# Substitutions in a minibinder against a Chryseobacterium T9SS protein

The target was a T9SS type A sorting domain-containing protein from Chryseobacterium, possibly a single domain of it.

Target sequence: MKKNHPNAFRQETVFSIDLEEKSAVSIELFEADGKKLFSVLNHQNLSAGKQEIKISRNQLDSGIYTAKITIENSKGEFIENIEVIVH

The site consisted of target strands and their adjoining loops, which a 91-residue minibinder met mainly through its fifth strand and a long loop.

Starting design: SEVDEIIEAGYDVSVDYDGDIAYLIIQAPPVLMENSDVSVPFPESDVILLPDGKTYEFTGERTIYVDLFEKDGEKYVQRTLEIKLILIEDN

All structures and outcomes here were computed by a predictive model, so real binding may differ. Each step was compared with the working design, the best variant up to that point. Residues belong to the binder unless labelled as the target's.

## The fifth strand and the long loop

The first step, D67E, lengthened a fifth-strand residue that only grazed target S56. The variant ranked far better and became the working design. E67 still made little contact with target S56, although R62, T63 and V66 gained contacts with target S47, E52 and V40, respectively. Glutamate suits strands better than aspartate and may have steadied this one, but its own contacts did not explain the gain.

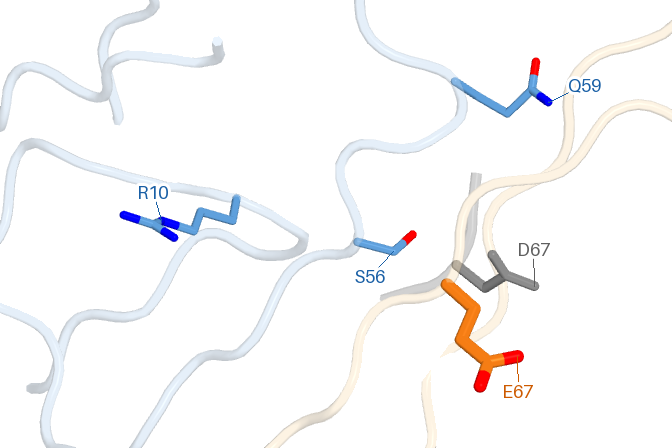
D67E near target S56 and Q59, with the old side chain gray, the new one orange and target residues blue. Throughout, dashed lines are the polar contacts of just the one model drawn; the description keeps to bonds found in a majority of the models.

In the long loop, S36E replaced a serine that rested against target F38 and hydrogen-bonded to the backbone of target S39. This substitution was expected to hurt. E36 formed a salt bridge with target K36 and a hydrogen bond to target S39, while neighbouring D37 lost both interactions. The long side chain may have fitted this arrangement poorly.

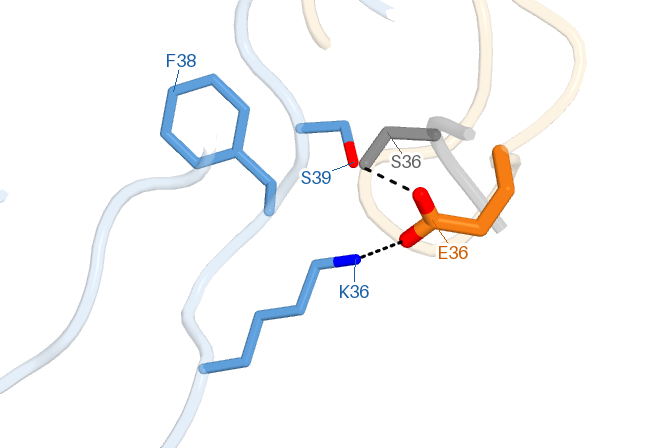
S36E with target K36, F38 and S39.

I64V shortened a fifth-strand side chain that touched target V40, L41, Q51 and I53. The ranking hardly moved, and isoleucine was retained. Valine kept the backbone hydrogen bonds to target E52 and K54 but packed only against target I53, suggesting that the wider packing was dispensable.

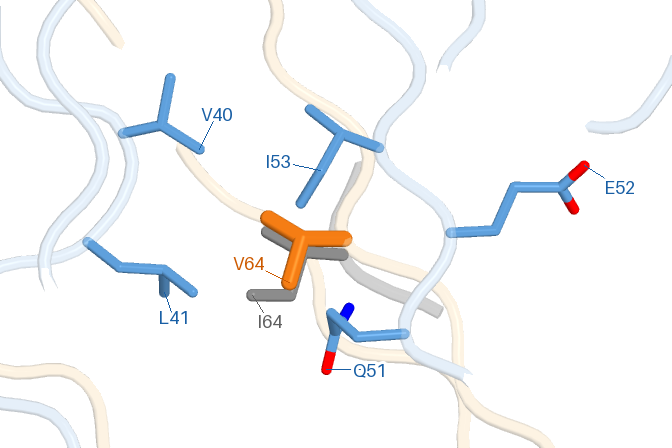
I64V among target V40, L41, Q51 and I53.

Further along the strand, L68H altered a leucine lying against target F38, Q59 and L60. It underperformed in silico by a wide margin. Histidine reached the same residues and hydrogen-bonded to the backbone of target S56, but S36 and V66 lost contact with target F38. A polar ring probably suited this largely hydrophobic patch less well than leucine.

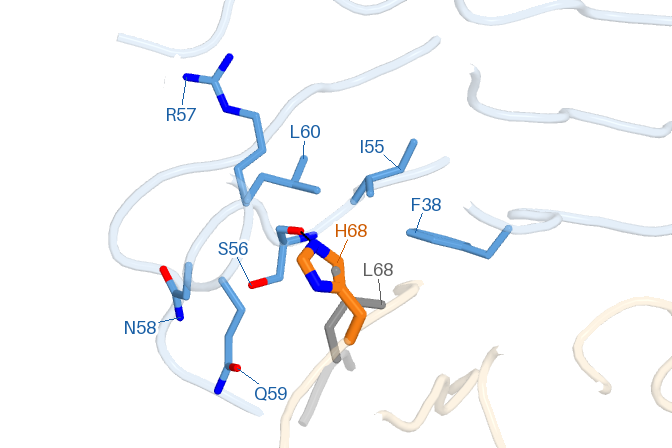
L68H beside target F38, S56, Q59 and L60.

R62Y replaced a fifth-strand arginine that contacted target L46, S47 and Q51 and paired its backbone with target K50 and E52. The design ranked far worse. Tyrosine still met the first three residues, but the backbone pairing vanished, as did that of G60 with target K50. The rigid, bulky ring may have pried this end of the strand away.

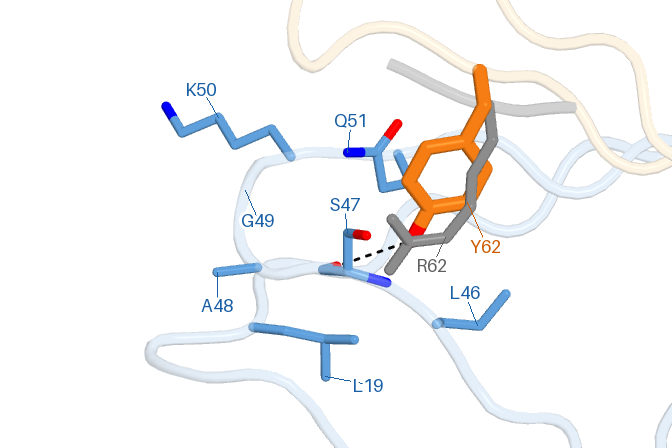
R62Y with target L46, S47, K50 and Q51.

T63A trimmed the adjacent threonine, which leaned on target E52 and K54. The variant ranked worse. Alanine only brushed target E52, so the cost plausibly came from lost packing, perhaps together with the loss of threonine's preference for strands.

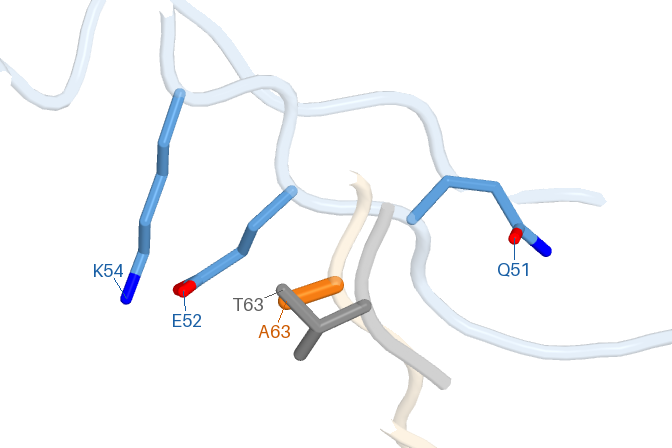
T63A opposite target E52 and K54.

## The middle of the long loop

D37Q removed the charge from a residue that formed a salt bridge with target K36, hydrogen-bonded to target S39 and contacted target N42. The change was expected to hurt greatly. Glutamine made just a hydrogen bond to target N42, which suggested that the loop benefited from a carboxylate beside the target's lysine.

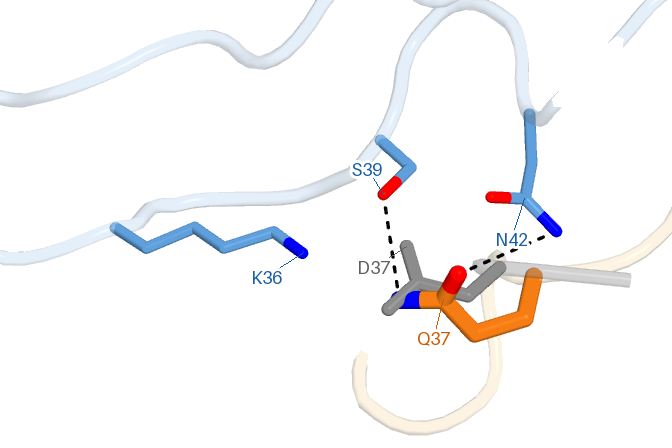
D37Q with target K36, S39 and N42.

V40D put an acid in place of a valine that touched target L41 and bonded through its backbone to target Q44. It underperformed the working design in silico. The backbone bond survived, but the packing did not, and F42 lost contact with target L46. A charged group was probably a poor partner for the target's leucine.

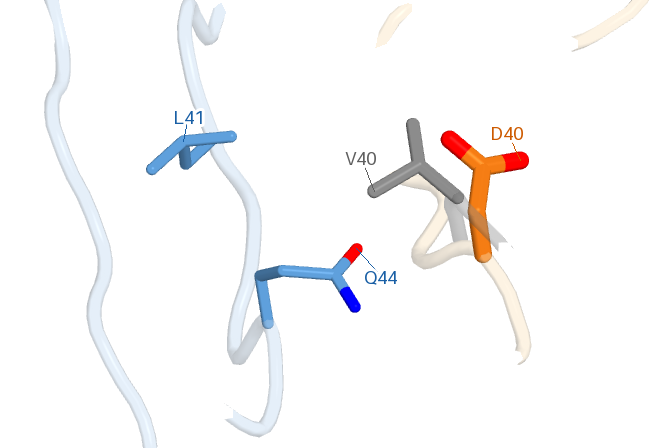
V40D near target L41 and Q44.

S39D changed a serine with only marginal contact to target Q44. The predicted effect was neutral, and the substitution was not kept. Aspartate remained at the fringe of target N42 and Q44, apparently too peripheral to matter.

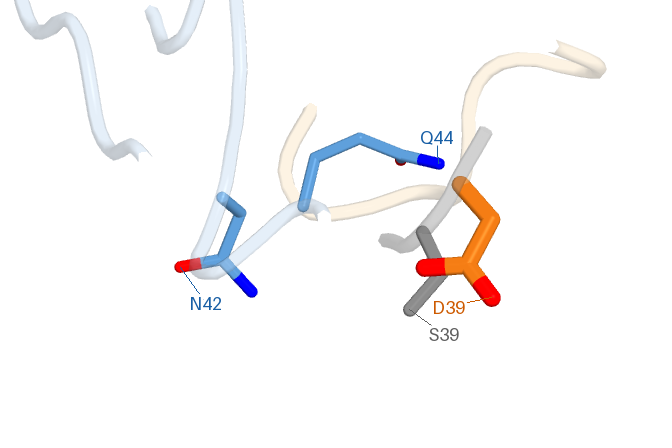
S39D alongside target N42 and Q44.

## The strand pairing and its approach

V66D replaced a fifth-strand valine that packed against target F38, V40 and I55 and paired with the backbone of target K54 and S56. It ranked about the same, and valine stayed. The modelled binder had shifted, however: D66 paired with target S56 and N58 and formed a salt bridge with target R57, while M33 and S36 left target F38. The pairing had slid by two residues, so the tie probably reflected a different arrangement and did not show that the original hydrophobic site tolerated charge.

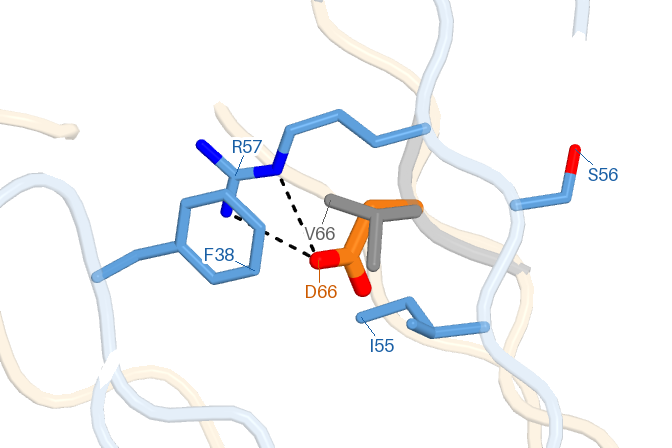
V66D with target F38, I55, S56 and R57, the old binder laid onto the new pose.

On the fourth strand, F58N removed a ring that lightly touched target S47 and A48. This design ranked worse. Asparagine barely reached target S47, and G60 lost its backbone bond to target K50, although contacts appeared elsewhere. The direct contacts explained little; the ring may have supported the binder's local structure.

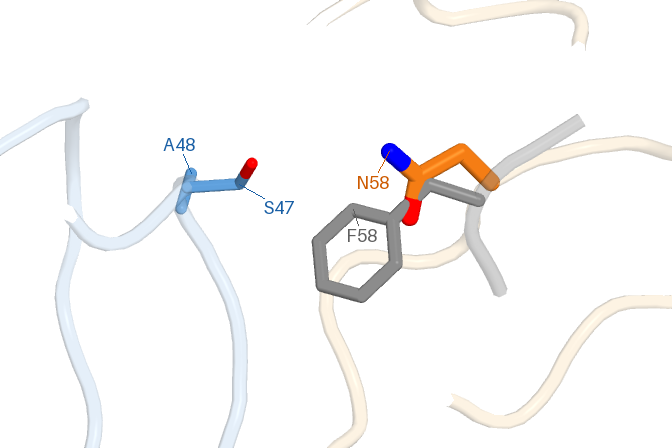
F58N near target S47 and A48.

G60W added a large side chain to a loop glycine whose backbone bonded to that of target K50. The variant underperformed heavily in silico. Tryptophan lay against target A48 and G49, and the backbone bond was gone. Glycine's small size or flexibility likely allowed the close approach needed for pairing.

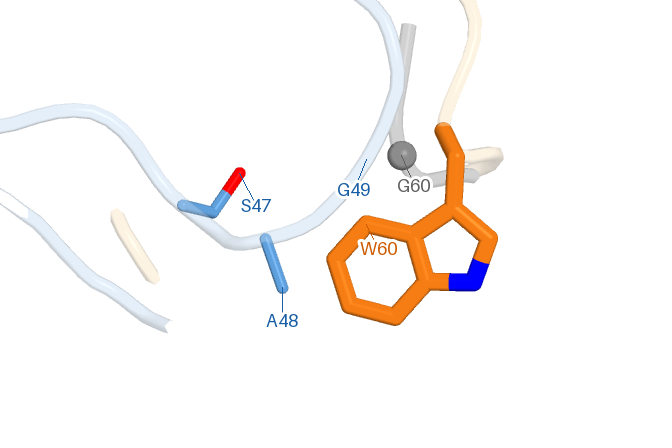
G60W beside target S47, A48 and G49.

## Loop contacts with target L41 and K36

V40S placed a small, uncharged polar residue where valine had touched target L41. It was expected to hurt. Like aspartate, serine preserved the backbone bond to target Q44 but lost the packing, and F42 again parted from target L46. Together, the two variants pointed to lost hydrophobic contact, more than added charge, as the cause.

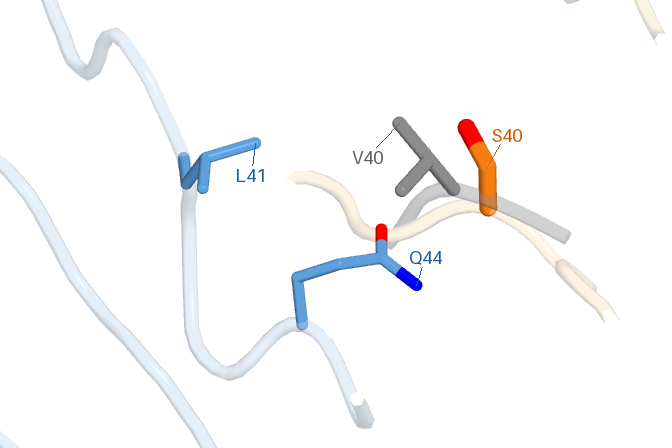
V40S with target L41 and Q44.

S36D exchanged the serine next to target F38 and S39 for a short acid. The ranking was essentially unchanged, so serine remained. Aspartate took over D37's interactions with target K36 and S39, just as glutamate had. That takeover alone therefore could not explain the S36E penalty, which may have owed more to glutamate's extra length and flexibility.

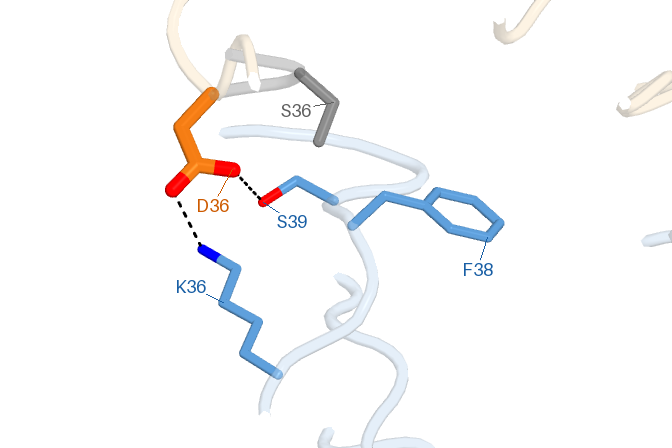
S36D beside target K36, F38 and S39.

## The start of the fifth strand and the periphery

R62N introduced a short, neutral amide where arginine had contacted target L46, S47 and Q51. It outperformed the working design in silico and was carried forward. Asparagine hydrogen-bonded to target S47 and Q51 and, unlike tyrosine, preserved the backbone pairing with target K50 and E52. A compact polar group seemed able to satisfy its neighbours without disturbing the strand.

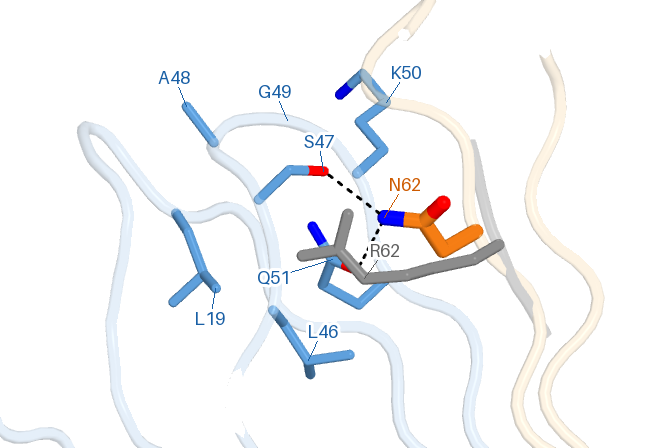
R62N with target L46, S47, K50 and Q51.

On that background, S45D altered a loop serine that had no persistent contact with the target. It was expected neither to help nor to hurt, and was not adopted. Aspartate likewise found no steady partner, which probably accounted for the tie, though E44 and F58 gained contacts with target K22 and S47, respectively.

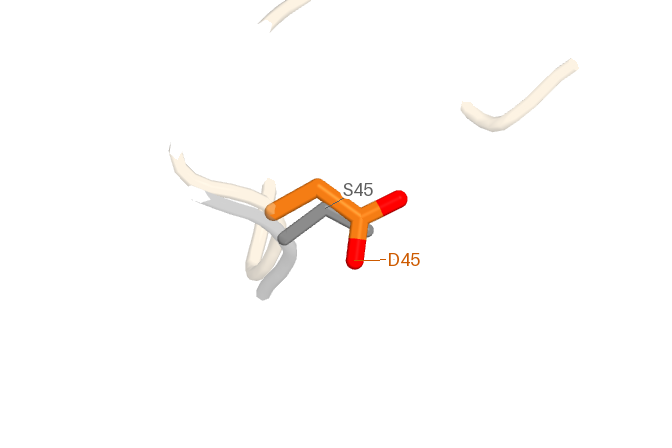
S45D, with no target residue close enough to be drawn.

## The interface as a whole

The best design overall carried D67E/R62N. It ranked far better than the start, and its interface was predicted with confidence.

Final design: SEVDEIIEAGYDVSVDYDGDIAYLIIQAPPVLMENSDVSVPFPESDVILLPDGKTYEFTGENTIYVELFEKDGEKYVQRTLEIKLILIEDN

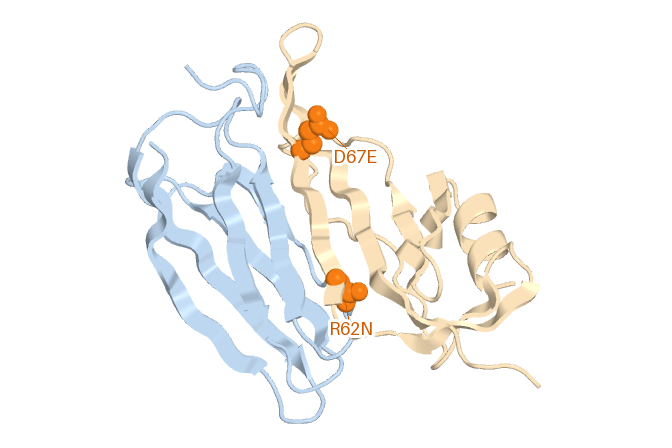
The final complex, with the target pale blue, the binder pale orange and the D67E/R62N side chains as orange spheres.

The predictions favored a binder whose backbone at positions 60, 62, 64 and 66 paired with target K50, E52, K54 and S56. Along this stretch they preferred glycine at 60, a compact polar asparagine at 62, threonine at 63 and glutamate over aspartate at 67, and accepted either isoleucine or valine at 64. Around the pairing, they favored leucine at 68 against target F38 and L60, a hydrophobic residue at 40, an acid at 37 facing target K36, and phenylalanine at 58. M33 and V77 also covered target F38, and R79 bonded to the backbone of target S39 and V40, but none of these was varied.

Aspartate was tolerated at 36, 39 and 45, whereas at 66 it came with a shifted pairing. The predictions argued most strongly against bulky aromatic rings at 60 and 62, histidine at 68 and a neutral glutamine at 37. They also disfavored polar residues at 40, glutamate at 36, asparagine at 58 and alanine at 63.